Q: The target is a Streptomyces protein containing an allene oxide cyclase barrel-like domain, with the sequence: MSKVTNSGTGDTSGLPELSILDGRHRLAVHGLTIHQDSFTIRYTITPPLPGGDDEASILLFLEAEDDLGRTYSDWGGAFGRSPDGTHTDGSITGQPAVAAGAGEIRARITFLRDGEEFPYALTLPLP

The starting nanobody is: QVQLVESGGGLVQAGGSLRLSCAASGFTGPITATAWFRRAPGKEREFVAYIRLSNGKTEYTDSVKGRFTISRDHAKNTVSLQMNSLRPEDTAVYYCAKLIYYGGWGYNYWGQGTRVTVSA

This is the structural model for those sequences.
């Protein structure tokens, strides 16, 4: 299982980027938003995932825990091709509310493509 | 609002059969894929079976090949998992997940799970 790395991108985000789906795509995390009852991971995928009915081959699944041992379940997500066609925009949400005092979310995002699983680990600092 | 409801779980003796169903409600767009996953007590979630509804393509994890069959019921717009020759190691909560396309976007939804217990 590949590890999430801040691939020397110490730019303004510092958030993970990784090679996914047998190296055919790159996933970049662009944000972690904390809501009152949940949290949302925002990401892009380049080159974009296939469009239309052909996307039936891709499902995303989130499993997460924090550094305090609390676990979080997938609350759904969405993804779509960017208006300029250069990438896929996406988000995935975990529940319940992030535990007070947690310092990081340790996420596993799994892509299911035509029945084959591609799991990826991400560690996201909490503000 | 899309809701996924699994049904058909229960207690069964080893060697027996169960049929799980996954129904979606509150949705008007095409459902394009359905997958089943399971989580045994103390274990990580694992993939079980997948069907792509546009072409009927199926995939199974190795441990269930030849025993489980995923299929679509066109009349009810449901997906079922027929589980035959059940073993105690098939004991788990079974979850369905669906990919739905609407407005050019793909959405993933999960059900709450249905428990299957296979006694020796």
């Amino acid at each position: 299982m590949s590890k999430v790395t801040n691939s020397g991108t110490g730019d303004t985000s510092g958030l993970p980027e990784l090679s996914i789906l047998d190296g055919r795509h790159r996933l970049a995390v662009h944000g972690l938003t904390i809501h009152q009852d949940s949290f949302t991971i925002r990401y892009t995928i380049t080159p974009p995932l296939p469009g239309g009915d052909d996307e039936a081959s891709i499902l995303l699944f989130l499993e997460a825990e924090d550094d305090l041992g609390r676990t979080y379940s997938d609350w759904g997500g969405a993804f779509g091709r960017s208006p300029d066609g250069t990438h896929t925009d996406g988000s995935i949400t975990g529940q319940p509310a992030v535990a007070a005092g947690a310092g990081e979310i340790r996420a596993r995002i799994t892509f299911l493509r035509d029945g084959e699983e591609f799991p990826y680990a991400l560690t996201l600092p909490l503000p | 609002q899309v809701q996924l409801v699994e049904s058909g779980g229960g207690l069964v003796q080893a060697g027996g059969s169960l049929r799980l169903s996954c129904a979606a409600s509150g949705f008007t767009g095409p459902i394009t894929a359905t997958a089943w996953f399971r989580r045994a007590p103390g274990k990580e979630r694992e993939f079980v079976a997948y069907i792509r509804l546009s072409n009927g393509k199926t995939e199974y994890t190795d441990s269930v090949k030849g025993r489980f069959t995923i299929s679509r019921d066109h009349a009810k717009n449901t997906v079922s998992l027929q589980m035959n020759s059940l073993r105690p190691e098939d004991t788990a909560v079974y979850y369905c997940a669906k990919l739905i396309y609407y407005g050019g976007w793909g959405y993933n939804y999960w059900g709450q799970g249905t428990r299957v217990t296979v006694s020796a």

Where do they meet?

A: All structures and binding effects here are computed predictions, not laboratory measurements. Numbering is sequential along each chain, without an antibody scheme.

The site consists mostly of strands. In the binder's CDR3, G106 and N108 form backbone hydrogen bonds with target F79 and G77, with W105 and Y107 packed alongside. Framework F37, F47 and W110 cover target L112 and F61, while CDR2 reaches the target's D114–G115 loop. Salt bridges involve target E63, R108 and D114. This design is the first reference, and any variant that outperforms the reference replaces it.

Q: What does W105K+N108Y do in CDR3?

A: The pair is predicted to be tolerated, with no clear gain, so the reference stays. W105 lies against target A78, F79, G80 and D89, whereas lysine keeps only G80. Y108 retains the backbone bond to target G77, trades a hydrogen bond to target L60 for one to S91, and spreads over target G76, G77 and F79. One ring's gains may offset the other's loss.

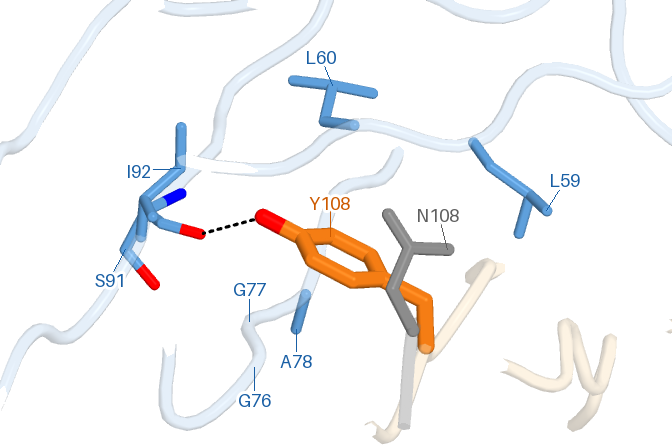
N108Y near target L59, L60, G77 and S91, with the old side chain gray, the new one orange and target residues blue. The close-ups each come from a single predicted structure, whose polar contacts are dashed; only those that persist from model to model count as bonds in the text.

Q: And K57D+Y107T?

A: This variant is less likely to bind, by the model. In CDR2, D57 loses the lysine's salt bridge to target D114, which carries the same charge as aspartate. T107 only grazes target A78, where tyrosine packs. Either loss could be responsible.

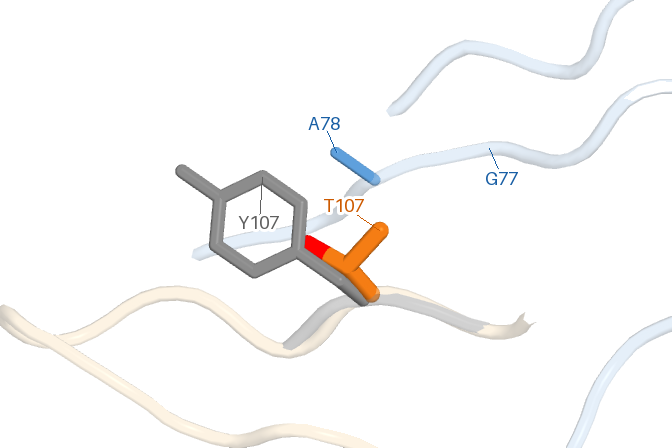
Y107T beside target G77 and A78.

Q: What about Y107W alone?

A: It is predicted to impair binding. Tyrosine rests on target A78, but the tryptophan cannot be placed reliably, so a poor fit for its larger ring is only a guess.

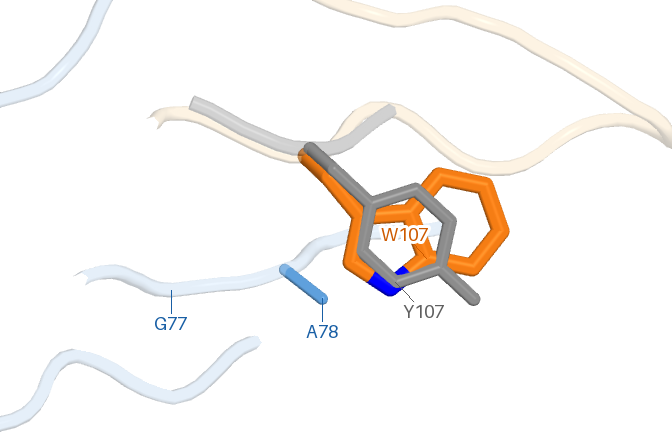
Y107W with target G77 and A78.

Q: How does W105N+G106I fare?

A: It is expected to be a far weaker binder. It removes the broad W105 ring and puts a branched side chain where the backbone pairs with target F79. Either could unsettle CDR3, though the new arrangement is uncertain.

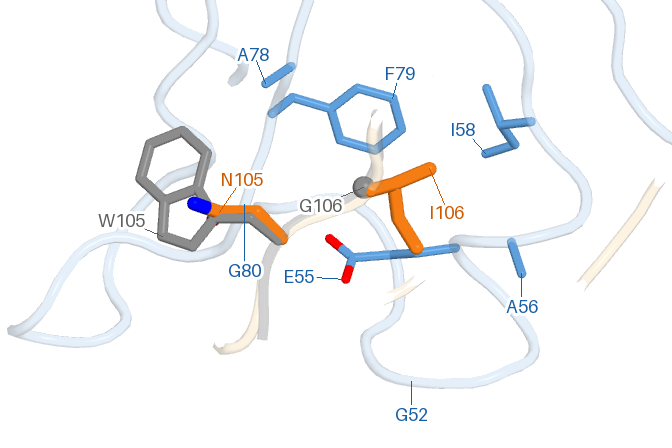
W105N+G106I near target A78, F79 and G80.

Q: What happens with A35V+Y107M?

A: The combination is computed to be unfavorable. In CDR1, V35 packs against target L59 and L112, which alanine hardly reaches, but M107 only brushes target G77 and A78. Losing the tyrosine's packing may outweigh what valine adds.

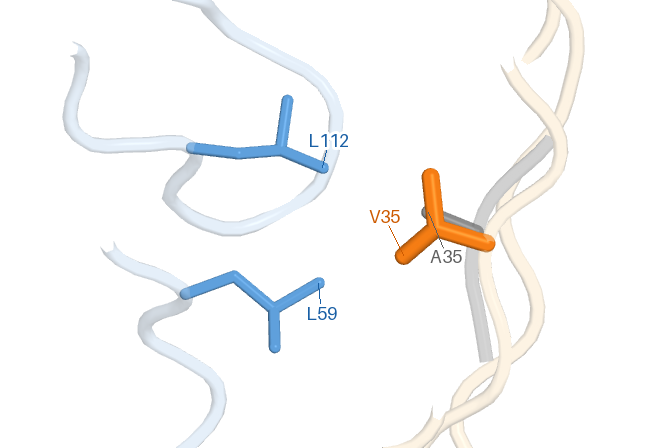
A35V with target L59 and L112.

Q: And Y50I+G104I?

A: These mutations are predicted to be damaging. In the reference, Y50 of CDR2 lies on target D114 and G115, and G104 of CDR3 skims target G80. Neither isoleucine has a dependable modelled position, leaving the cause open.

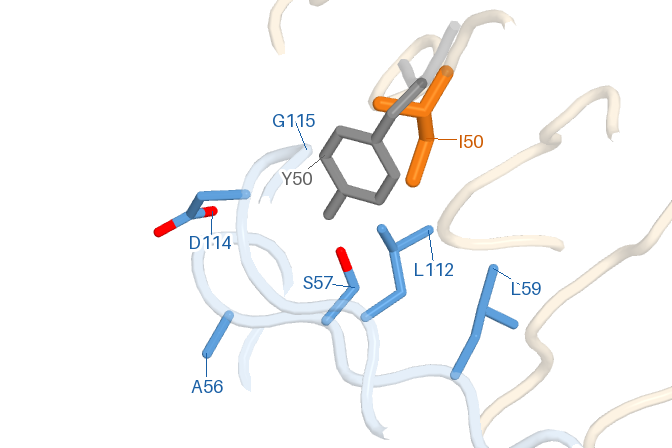
Y50I near target L112, D114 and G115.

Q: What about Y50H+L99I?

A: A weaker binder is expected. Histidine shrinks the ring facing the target's D114–G115 loop, and isoleucine reshapes a CDR3 side chain that meets target L59 and F79. Their new contacts are too uncertain to interpret.

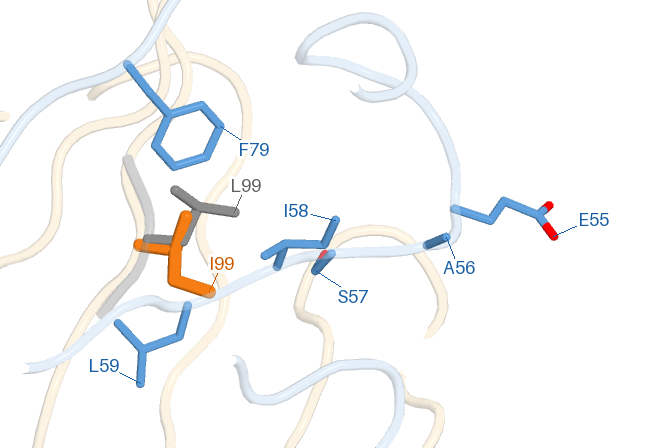
L99I near target I58, L59 and F79.

Q: What comes of A33L+N108T?

A: This pair is predicted to improve binding, and the variant becomes the reference. In CDR1, L33 lightly touches target S57 and L59, where alanine has no lasting contact. T108 gives up the contacts with target L60 but keeps the packing on target L59 and the backbone bond to target G77. Binder F37 also gains contact with target L59 as binder L99 loses it. Repacking around this hydrophobic residue may help, though neither mutation is isolated.

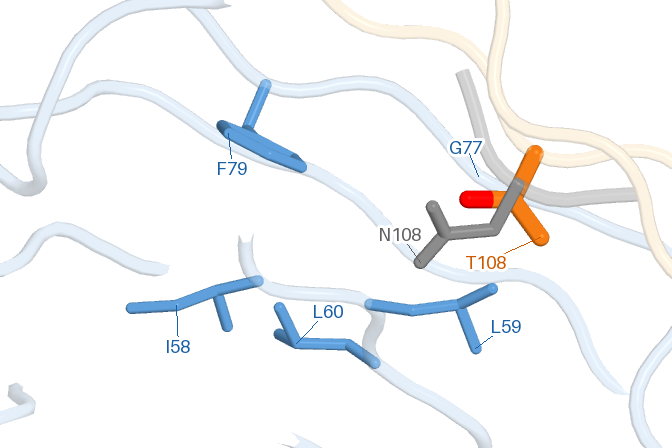
N108T beside target L59, L60 and G77.

Q: On that background, what does I31V+G106Y do?

A: It is computed to be favorable, and both mutations carry forward. Position 31 in CDR1 makes no steady contact either way. Y106 keeps the backbone bond to target F79, packs against that aromatic residue and hydrogen-bonds to the backbone of target G52, taking over two partners from binder Y101. The tyrosine therefore seems the likelier contributor.

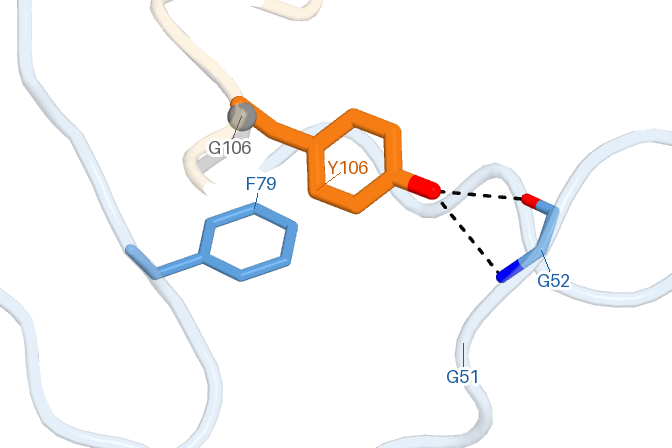
G106Y with target G51, G52 and F79.

Q: And Y106A+Y107F?

A: By the model, this variant is less likely to bind. F107 still rests on target A78, and A106 still meets target F79, but the hydrogen bond to target G52 disappears. That points tentatively to position 106.

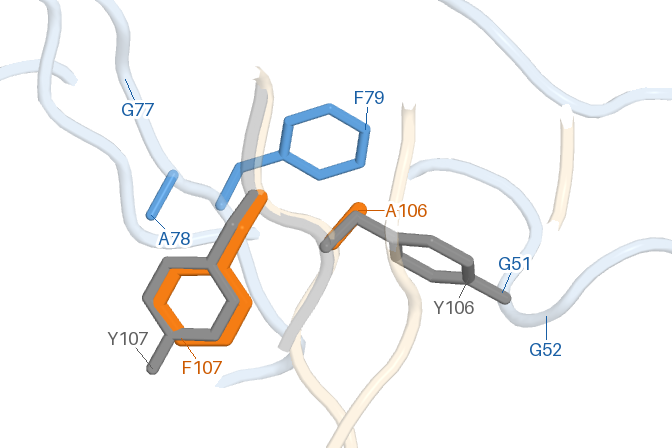
Y106A+Y107F near target G52, A78 and F79.

Q: How about L99M+Y106G?

A: The pair is predicted to impair binding. Leucine and methionine at 99 both just skim target I58. Glycine preserves the backbone bond to target F79 but loses the ring's packing and the bond to target G52, suggesting that backbone pairing is only part of this position's job.

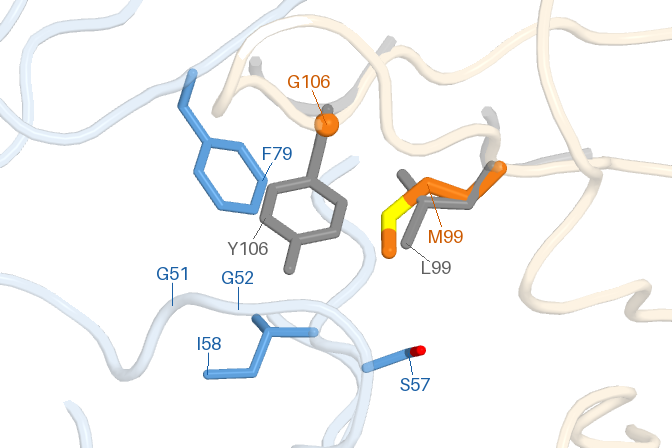
L99M+Y106G near target G52, I58 and F79.

Q: What does S54T+Y107R change?

A: Predicted binding is about the same, and the reference stands. In CDR2, T54 makes a faint new contact with target D53. R107 packs against target A78 as tyrosine does, perhaps through the hydrocarbon part of its side chain.

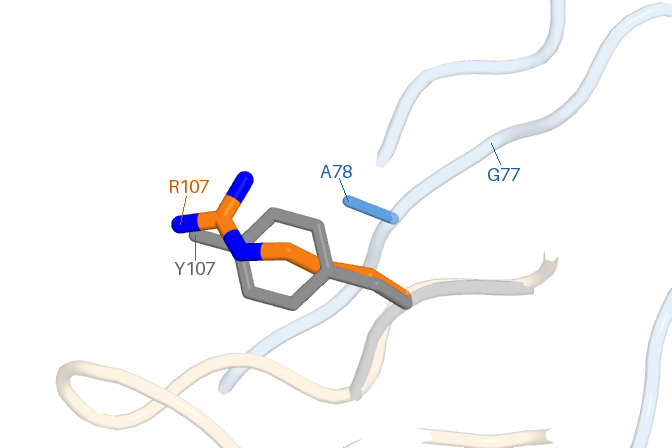
Y107R beside target G77 and A78.

Q: And L53M, in CDR2?

A: It is predicted to be advantageous and joins the reference. Neither side chain contacts the target steadily, so direct contacts do not explain the result. In CDR1, however, T32 gains packing and a hydrogen bond to the backbone of target A56, while L33 settles onto target L59. Methionine may act indirectly by shifting the neighboring loop.

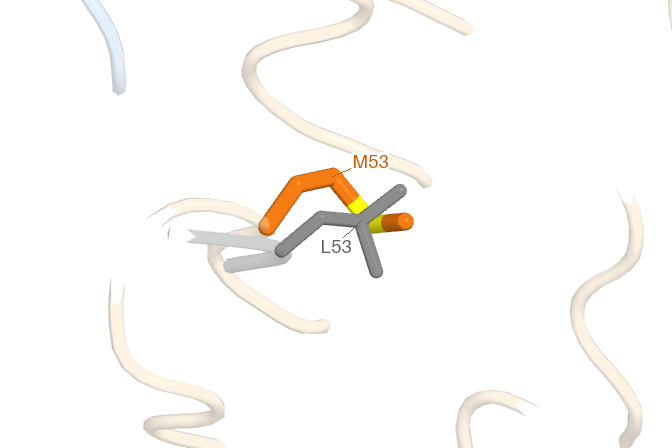
L53M, with no target residue close enough to draw.

Q: What about G104T+Y106T?

A: This variant is expected to be a weaker binder. Position 104 stays at the fringe of target G80 and R81. In the current reference, Y106 spans target E55, A56 and F79, while threonine keeps only F79. Binder T32 also loses target A56. New contacts from binder R52 and L99 apparently fail to compensate.

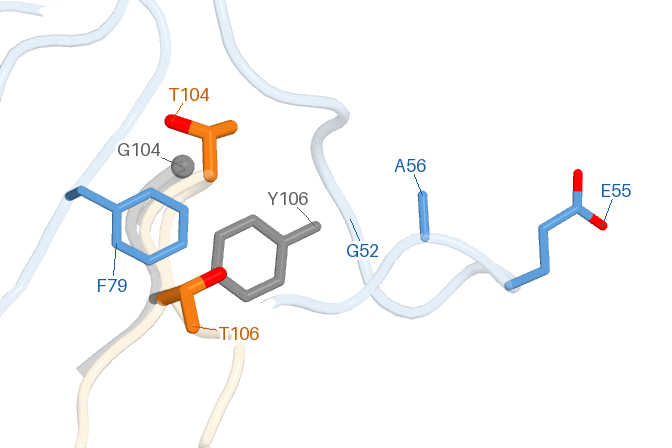
G104T+Y106T near target E55, A56 and F79.

Q: What if Y106G+T108N restores two starting residues?

A: That is computed to be strongly unfavorable. Both backbone bonds survive, and N108 regains its hydrogen bond to target L60. But the Y106 packing vanishes, along with binder T32's hold on target A56 and binder R52's packing on target S57. Coverage of this short target helix may matter more than the recovered bond.

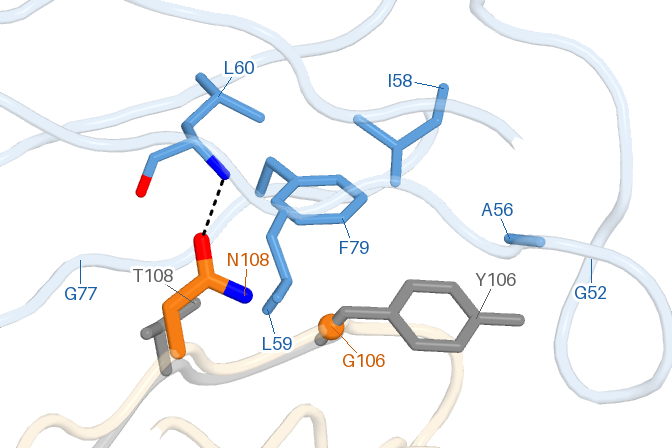
Y106G+T108N near target A56, L60, G77 and F79.

Q: And Y102D+Y107F?

A: The mutations are predicted to be tolerated, without displacing the reference. Position 102 in CDR3 has no stable contact before or after. F107 maintains the packing on target A78, so the tyrosine's hydroxyl appears dispensable.

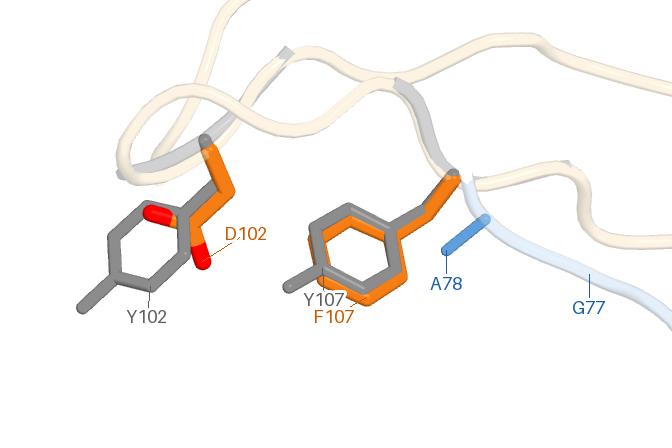
Y102D+Y107F with target G77 and A78.

Q: Which design is best overall?

A: The one carrying I31V+A33L+L53M+G106Y+N108T. It is expected to be a far stronger binder than the start, and its interface is modelled with confidence. Its sequence is: QVQLVESGGGLVQAGGSLRLSCAASGFTGPVTLTAWFRRAPGKEREFVAYIRMSNGKTEYTDSVKGRFTISRDHAKNTVSLQMNSLRPEDTAVYYCAKLIYYGGWYYTYWGQGTRVTVSA

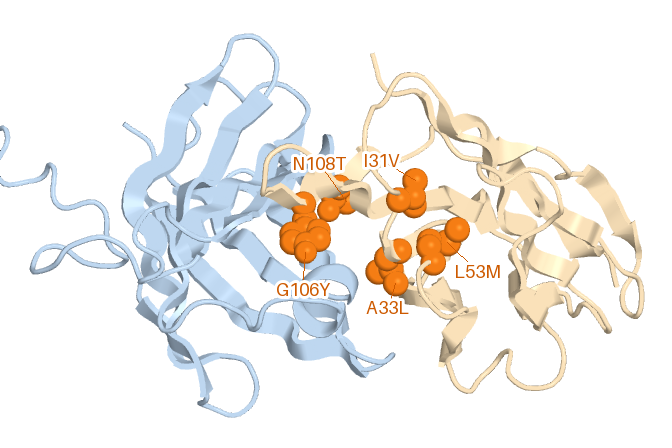
The whole final complex, with the target pale blue, the binder pale orange and side chains that differ from the start as orange spheres.

Q: What does this target want from a binder?

A: The predictions favor a CDR3 whose backbone at 106 and 108 pairs with target F79 and G77, supported by side-chain packing. Tyrosine at 106 bridges target F79 and the helix at E55 and A56, W105 covers target A78 to G80, and compact T108 meets target L59. These preferences are inferred from paired mutations. At 107, tyrosine, phenylalanine or arginine can cover target A78.

Around this core, the favored design sets hydrophobic L33, F37, F47 and W110 against target L59, F61 and L112. Polar groups complete it: binder T32 hydrogen-bonds to target A56 and binder Y50 to the target's D114–G115 loop, while binder R52 and E44 form salt bridges with target D114 and R108. Methionine is preferred to leucine at 53, probably for indirect reasons.

The predictions argue against tryptophan at 107 and, less directly, against small or branched residues at 106, threonine or methionine at 107, isoleucine or histidine at 50, and aspartate at 57.